# Side-chain requirements of a minibinder against an NTF2 family protein

The site considered here, on a nuclear transport factor 2 family protein from Bacteroidota, combines aromatic side chains, lysines and loops with accessible backbone groups. A binder must cover the nonpolar surface while replacing the hydrogen bonds that polar groups lose when water is displaced. All structures and effects described below are model predictions, and none has been checked by experiment.

Target sequence: MRYTYMITAALALASLASCQQSNKEEAATNKAATTEIASSDELQKKFTEQTRNKEVVLAFYQQMFGDKDVTAVDTYILPDYIQHNPYVADGAEPFKQAAKGWFEGQPKTKIDVQRIAADGDLVFIHVRSKSATGKDVSVIDIFRLENGKIAEHWDAIQEVPEQSANAHPMF

Starting binder: SLEEAYEEMKKLLEDMEAKFSGKKGYDTLKQGIMAGARNGDMDSEEGAKIAIKKAKKMIKEFEESQQ

Folding the sequences together gives this model.
Amino acid sequence: MRYTYMITAALALASLASCQQSNKEEAATNKAATTEIASSDELQKKFTEQTRNKEVVLAFYQQMFGDKDVTAVDTYILPDYIQHNPYVADGAEPFKQAAKGWFEGQPKTKIDVQRIAADGDLVFIHVRSKSATGKDVSVIDIFRLENGKIAEHWDAIQEVPEQSANAHPMF
Amino acid sequence: SLEEAYEEMKKLLEDMEAKFSGKKGYDTLKQGIMAGARNGDMDSEEGAKIAIKKAKKMIKEFEESQQ
């Protein structure tokens, strides 16, 4: 055999040296550990905020579009909400008023979420929906959050075509 | 049935397109109807029937605005 492996248990003998050298080494170790902890705390804060943002978007999407409950606007959306869909006006109040008309008489449904991701203050959600004729529609919504509230929205919408160049669904 | 509702909506949209395509404001009418459907309205026969009723009202109001 070309290799011989010695499984050596590395004994980390904690030997405390003299006062001054130990203090210098301990101080340097503490500074590095403090820097690593601060970096770990910053990463954890980022993940926590992104997780909360995904939860906010999921809750908003189901309450608003699934449950047809326009009070979701009051709960989740900033008053100066910025809209990039050319068919929907800016602002939380105009959106709420439009949604009242959209949802009038409509039954509750469960939103068919395919996937969700966060990057910084953005949340990307992929939803399977239906066209007016019952054909599947792929929807990507992008939300920007500020302090746990929805501040800005974009979307991209594509109906599933009759023919595909491949054997895979758009979901 | 849900399938019958899909066919009824399809015919309604085809008739609307034939009658009003190219008219001022038609794109807004069409997008309004399509937006409602995308919110799960067409997932059930109940929702689809309501969506058809709303679409007929919107089309009638648009037609009246053209006179």

The binder has 67 residues in three helices and is the first current lead. In helix 1, its Tyr6 lies against target Thr133 and Gly134. In helix 2, its Arg38 reaches target Ser129 and Ile157, and its Asn39 meets target Phe65, Lys68 and Phe103. In helix 3, its Lys54 hydrogen-bonds to the target backbone at Gly101, Trp102 and Glu104. Each variant mutates only the binder and is compared with the current lead.

## 1. Glycine 40 to glutamine, methionine 42 to aspartate

Predicted affinity is lower with these mutations in the loop between helices 2 and 3. In the lead, Gly40 grazes target Thr109 and Ser129, and Met42 rests on target Ala132. The variant cannot be placed reliably, so its contacts are unknown. Lost glycine flexibility or a charge replacing nonpolar surface could be responsible.

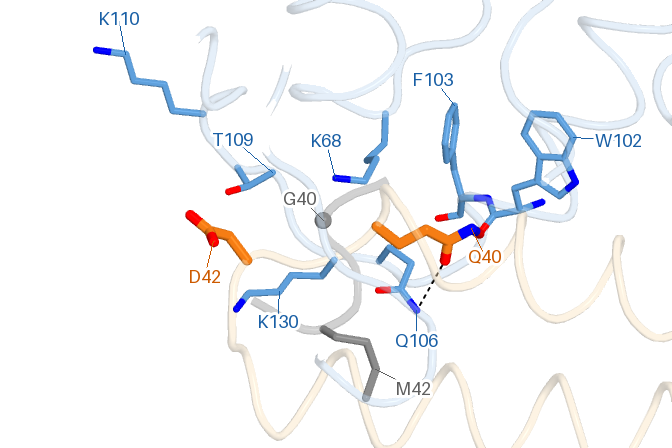
Glycine 40 to glutamine and methionine 42 to aspartate near target Lys68, Thr109 and Lys130, with old side chains gray, new ones orange and target residues blue. The close-ups each come from a single predicted structure, whose polar contacts are dashed; the description keeps to bonds found in a majority of the models.

## 2. Tyrosine 6 to arginine, isoleucine 52 to leucine

This variant underperforms in silico and has no dependable bound structure. The original Tyr6 ring covers target Thr133 and Gly134, whereas Ile52 in helix 3 makes no persistent contact. Exchanging the ring for a flexible cation is the likelier cause, although the mutations are not separated.

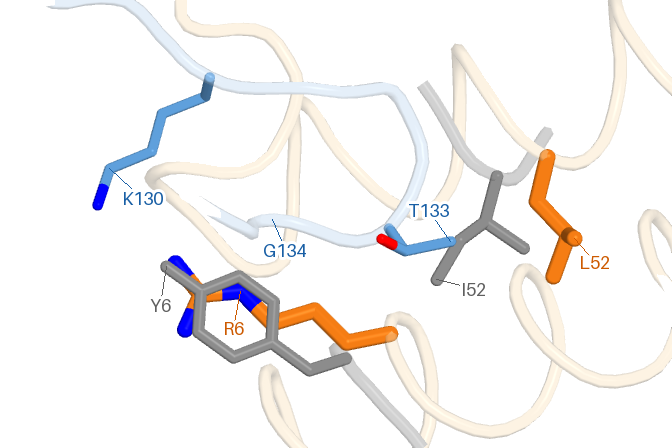
Tyrosine 6 to arginine and isoleucine 52 to leucine, with target Lys130, Thr133 and Gly134.

## 3. Methionine 34 to glutamate, alanine 35 to methionine

Predicted affinity is much higher, and both helix 2 mutations are carried forward. Met34 merely rested on target Ala132, while Glu34 hydrogen-bonds to its backbone. Ala35 had no lasting contact, but Met35 reaches target Tyr87 and Trp102, aromatic partners well suited to a flexible thioether. Either change could drive the gain, which comes despite binder Arg38 losing its backbone bond to target Ser129.

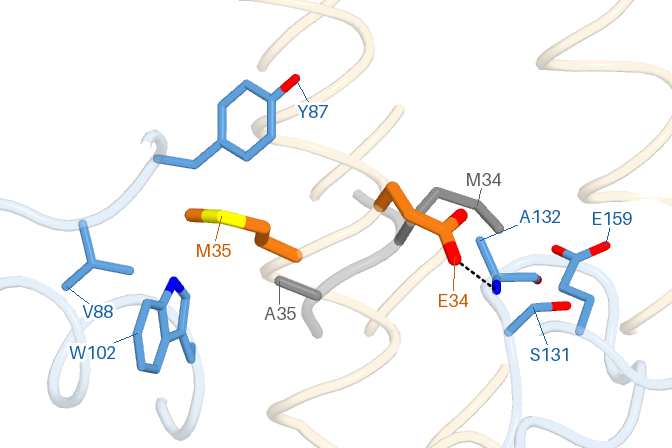
Methionine 34 to glutamate and alanine 35 to methionine, with target Tyr87, Trp102 and Ala132.

## 4. Arginine 38 to tyrosine, glycine 47 to phenylalanine

The pair underperforms in silico by a wide margin. Arg38 lay against target Ile157; Tyr38 adds contact with target Lys130, Ser131 and Val137 and a backbone bond to Ser129. In helix 3, Phe47 meets target Gly105 through Pro107 but lacks the backbone bond that Gly47 made to target Gln106. The added surface may not repay the loss of that close approach or of the arginine's charge.

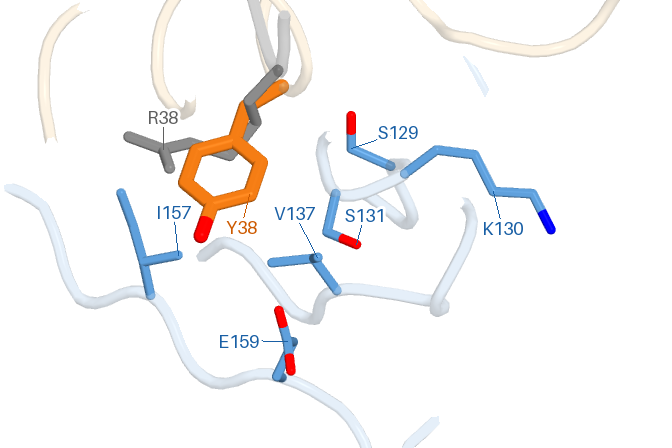
Arginine 38 to tyrosine beside target Ser129, Lys130, Val137 and Ile157.

## 5. Methionine 42 to aspartate, glycine 47 to tyrosine

Predicted affinity is lower, and the binder settles in a different position. Met42 lay against target Lys130 and Ala132, whereas Asp42 only skims target Lys108 and Thr109. Tyr47 contacts target Gln106 and Pro107 without the glycine's backbone bond, and binder Met35 leaves target Tyr87. Bulk at position 47 plausibly contributes to the displacement.

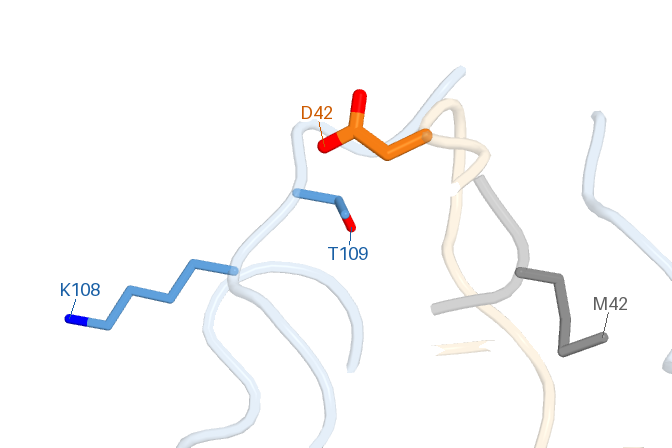
Methionine 42 to aspartate near target Lys108 and Thr109, with the old binder overlaid on the new pose.

## 6. Glycine 47 to leucine, lysine 54 to histidine

These mutations give much lower predicted affinity. His54 retains the lysine's bonds to the target backbone at Gly101, Trp102 and Glu104, though its mostly neutral ring may be a weaker partner. Leu47 exchanges the backbone bond to target Gln106 for contact with Pro107, and the binder again moves. Aliphatic bulk appears no more welcome at position 47 than aromatic bulk.

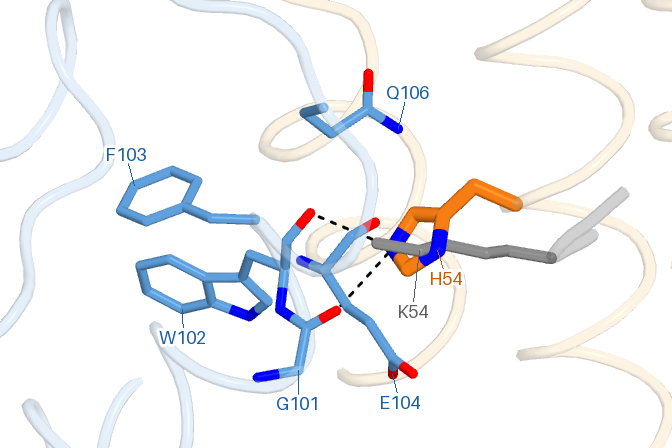
Lysine 54 to histidine beside target Gly101, Trp102 and Glu104.

## 7. Glycine 40 to leucine, aspartate 41 to serine

The variant underperforms in silico. Leu40 touches target Trp102 and Gln106 but gives up the glycine's backbone bond to target Lys68. Where Asp41 simply lay against target Pro107, Ser41 adds hydrogen bonds to Lys68, Gln106 and Pro107. Binder Glu34, however, loses its bond to target Ala132, suggesting that local gains in the loop can cost contacts elsewhere.

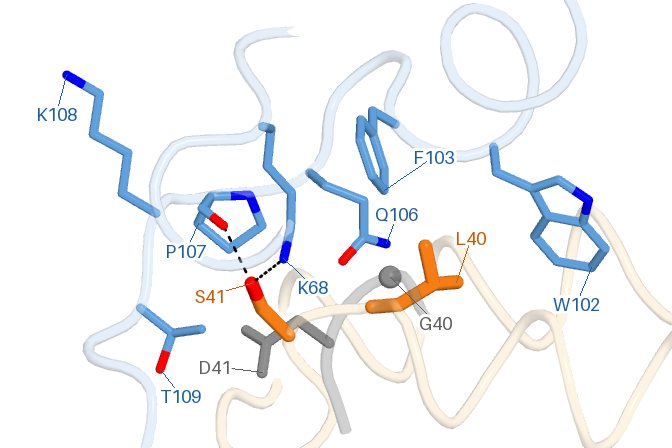
Glycine 40 to leucine and aspartate 41 to serine, with target Lys68, Trp102, Gln106 and Pro107.

## 8. Methionine 35 to tyrosine, serine 44 to phenylalanine

Here predicted affinity is far lower. Tyr35 contacts target Val88 and loses the methionine's partners, Tyr87 and Trp102. In the loop, Ser44 brushed target Pro107, and Phe44 instead meets Thr109. A rigid ring at position 35 may be unable to follow the path that methionine takes.

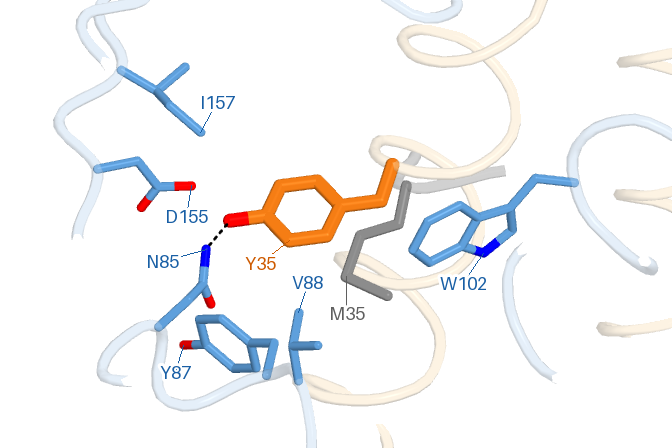
Methionine 35 to tyrosine among target Tyr87, Val88 and Trp102.

## 9. Methionine 35 to tryptophan, alanine 51 to histidine

This combination underperforms substantially in silico. Trp35 reaches target Trp102 and Phe103 but not Tyr87, and binder Asn39 loses contact with target Trp102. His51 in helix 3, like the alanine, only grazes target Gln106. Poor fit of the indole is a reasonable inference, though the histidine may also carry a cost.

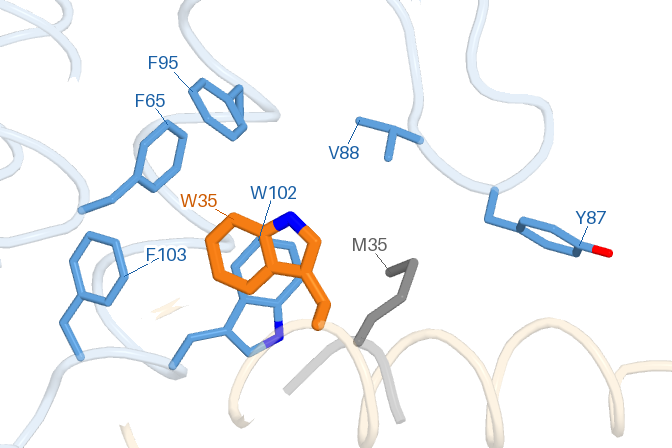
Methionine 35 to tryptophan among target Tyr87, Trp102 and Phe103.

## 10. Aspartate 41 to glutamate, methionine 42 to isoleucine

Predicted affinity is essentially unchanged, and the current lead is retained. The longer Glu41 leaves target Pro107 for Phe65 and Ile111 and hydrogen-bonds to Ser129. Ile42 moves from target Lys130 and Ala132 to Gln106. The loop seems able to trade one set of partners for another of similar value.

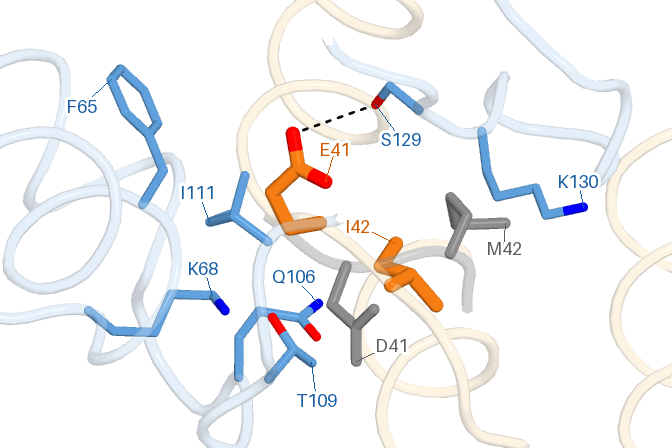
Aspartate 41 to glutamate and methionine 42 to isoleucine, with target Phe65, Gln106, Ile111 and Ser129.

## 11. Isoleucine 50 to threonine, alanine 51 to leucine

The variant outperforms in silico, and both mutations enter the current lead. Ile50 lay against target Gly105 and Gln106; Thr50 stays beside Gly105 and hydrogen-bonds to its backbone, as a hydroxyl is equipped to do. Leu51 reaches target Ala132, where Ala51 only brushed Gln106. Binder Asp43 also gains a salt bridge to target Lys130, and Arg38 regains its backbone bond to target Ser129. The individual contributions are unresolved.

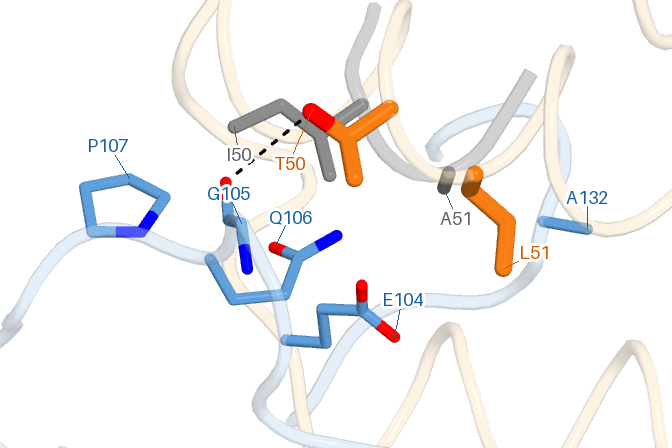
Isoleucine 50 to threonine and alanine 51 to leucine, with target Gly105, Gln106 and Ala132.

## 12. Tyrosine 6 to arginine, aspartate 41 to asparagine

Much lower affinity is predicted for this pair. Arg6 keeps contact with target Gly134, loses Thr133 and brings positive charge close to target Lys130, a probable source of repulsion. In the lead, Asp41 bonds through its backbone to target Gln106 and touches Pro107 and Thr109; Asn41 retains only Thr109. Binder Thr50 also loses its bond to target Gly105.

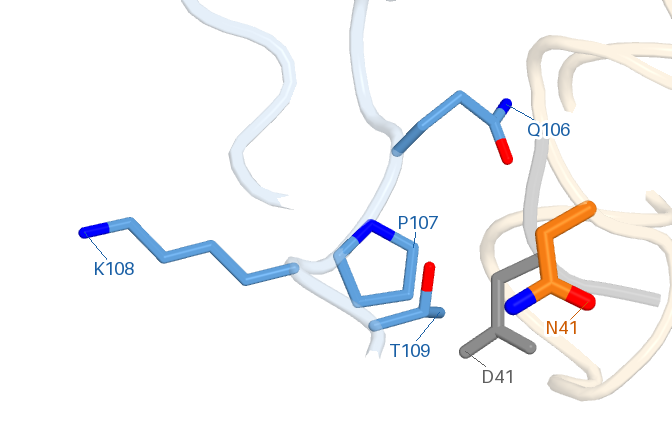
Aspartate 41 to asparagine beside the target loop from Gln106 to Thr109.

## 13. Methionine 35 to tyrosine, glutamate 46 to methionine

The variant underperforms heavily in silico. Met35 spans target Tyr87, Val88 and Trp102, but Tyr35 misses Tyr87. In helix 3, Met46 loses the glutamate's slight contact with target Gly105 and Pro107. A new salt bridge from binder Arg38 to target Asp155 does not compensate. Each aromatic substitution at position 35 has lost target Tyr87, which suggests a problem of shape.

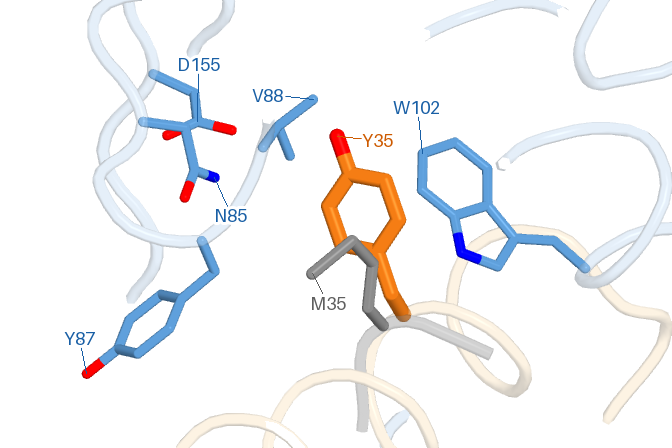
Methionine 35 to tyrosine, with target Tyr87, Val88 and Trp102.

## 14. Glycine 32 to leucine, aspartate 41 to asparagine

Predicted affinity is higher, and this variant becomes the current lead. Unlike the glycine, Leu32 lightly touches target Tyr87, and it may stabilize helix 2. Asn41 keeps the backbone bond to target Gln106 and adds bonds to the backbone of Pro107 and Lys108, consistent with an amide's ability to both donate and accept. Binder Thr28 gains contact with target Tyr87, and binder Asn39 and Gly40 bond to target Lys68. The contrast with variant 12 shows that the asparagine's contacts and outcome depend on the accompanying mutation.

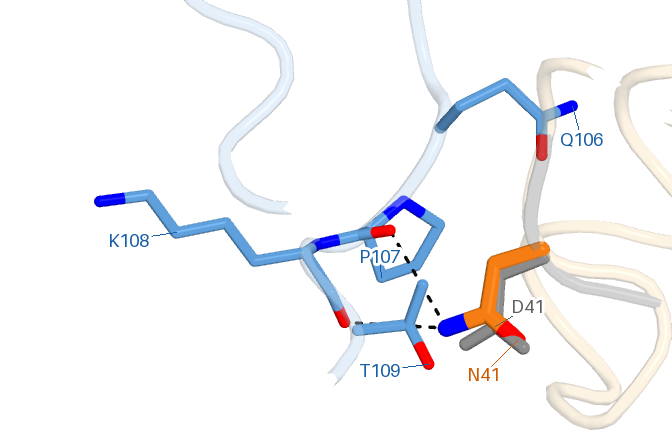
Aspartate 41 to asparagine, with target Gln106, Pro107 and Lys108.

## 15. Arginine 38 to lysine, asparagine 41 to valine

These changes leave predicted affinity far lower. Arg38 lay against target Ser129 and Ile157, with a backbone bond to Ser129, whereas Lys38 only skims that region. Val41 touches target Gln106 but loses the asparagine's hydrogen bonds. Binder Thr28 and Met35 also leave target Tyr87. Charge alone appears insufficient at position 38, although the valine could explain much of the loss.

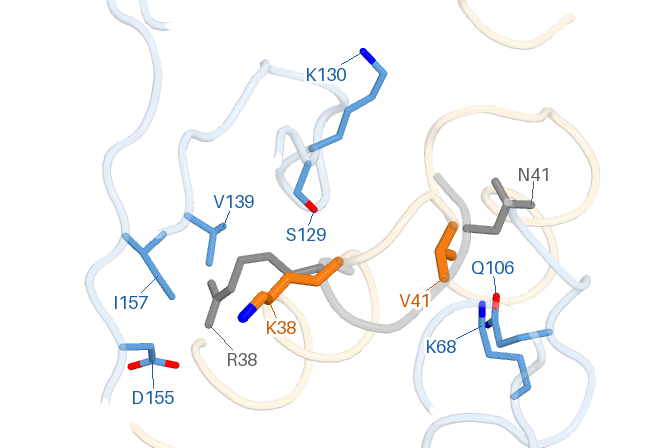
Arginine 38 to lysine and asparagine 41 to valine, with target Gln106, Ser129 and Ile157.

## 16. Lysine 10 to arginine, asparagine 41 to aspartate

The pair underperforms in silico. In helix 1, Arg10 meets target Thr133 more fully than the lysine did. Asp41 hydrogen-bonds to target Gln106 but loses the bonds to the Pro107 and Lys108 backbone, plausibly because a carboxylate cannot donate. Binder Met35 leaves target Tyr87, and binder Gly40 releases target Lys68. The result supports asparagine in this background without isolating its effect.

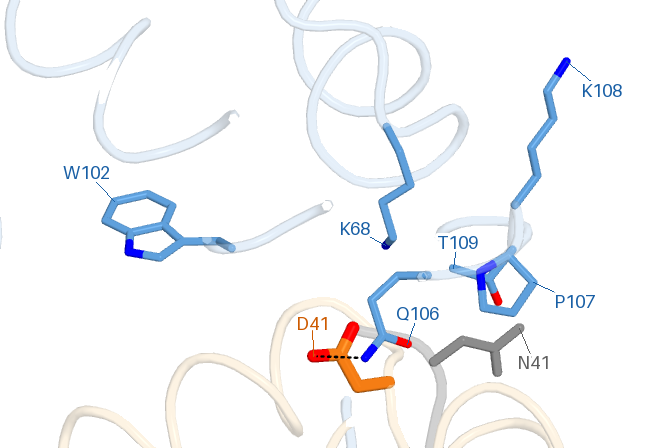
Asparagine 41 to aspartate near target Lys68, Gln106, Pro107 and Lys108.

## 17. Methionine 42 to glutamine, glutamate 46 to aspartate

The variant performs on a par with the current lead in silico and is not adopted. Gln42, similar in length to methionine, preserves contact with target Lys130. The shorter Asp46 only grazes target Pro107, against which Glu46 rested, while binder Ser44 takes up contact there. Neither original side chain seems strictly required.

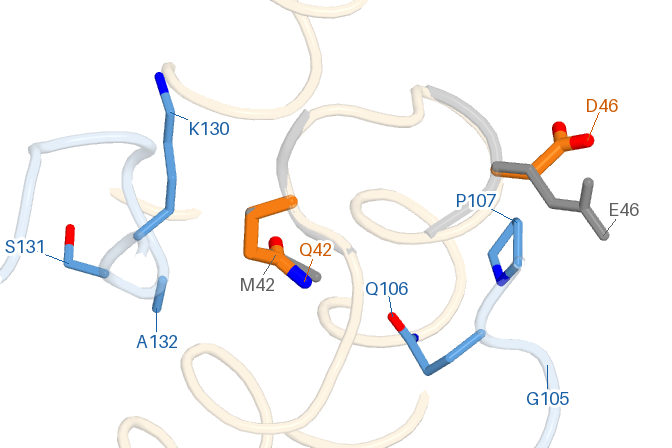
Methionine 42 to glutamine and glutamate 46 to aspartate, with target Pro107 and Lys130.

## What the predictions favor

The best design overall is variant 14, carrying Leu32, Glu34, Met35, Asn41, Thr50 and Leu51. Its interface is modelled with confidence, and its predicted affinity is much higher than that of the starting binder.

Final binder: SLEEAYEEMKKLLEDMEAKFSGKKGYDTLKQLIEMGARNGNMDSEEGAKTLIKKAKKMIKEFEESQQ

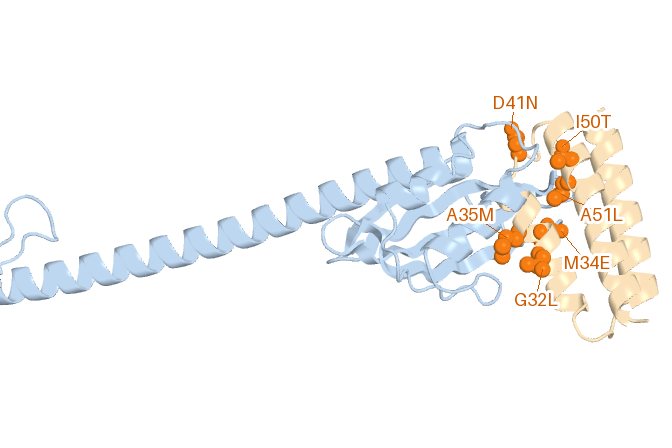
The final complex, with the target pale blue, the binder pale orange and side chains that differ from the start as orange spheres.

Because mutations come in pairs, preferences at single positions remain inferences. For nonpolar contact, the predictions favor flexible methionine at binder position 35 against target Tyr87, Val88 and Trp102, with leucine nearby at 32. They also favor binder Leu51 against target Ala132, Tyr6 over target Thr133 and Gly134, and Arg38 along target Ser129 and Ile157.

The target's backbone calls for polar partners: binder Glu34 for Ala132, Asn41 for Pro107 and Lys108, Thr50 for Gly105, and Lys54 for Gly101, Trp102 and Glu104. Binder Asn39 adjoins target Phe65 and Trp102, and binder Asp43 complements target Lys130. Glycines at binder positions 40 and 47 appear to let the main chain approach target Lys68 and Gln106. Positions 42 and 46 tolerate some substitution.

The predictions disfavor aromatic rings at binder position 35, larger residues at 40 or 47, arginine at 6, aspartate at 42, and tyrosine or lysine at 38. Added contacts seem to help most when the existing backbone hydrogen bonds and the methionine's fit against the target's aromatics are largely preserved.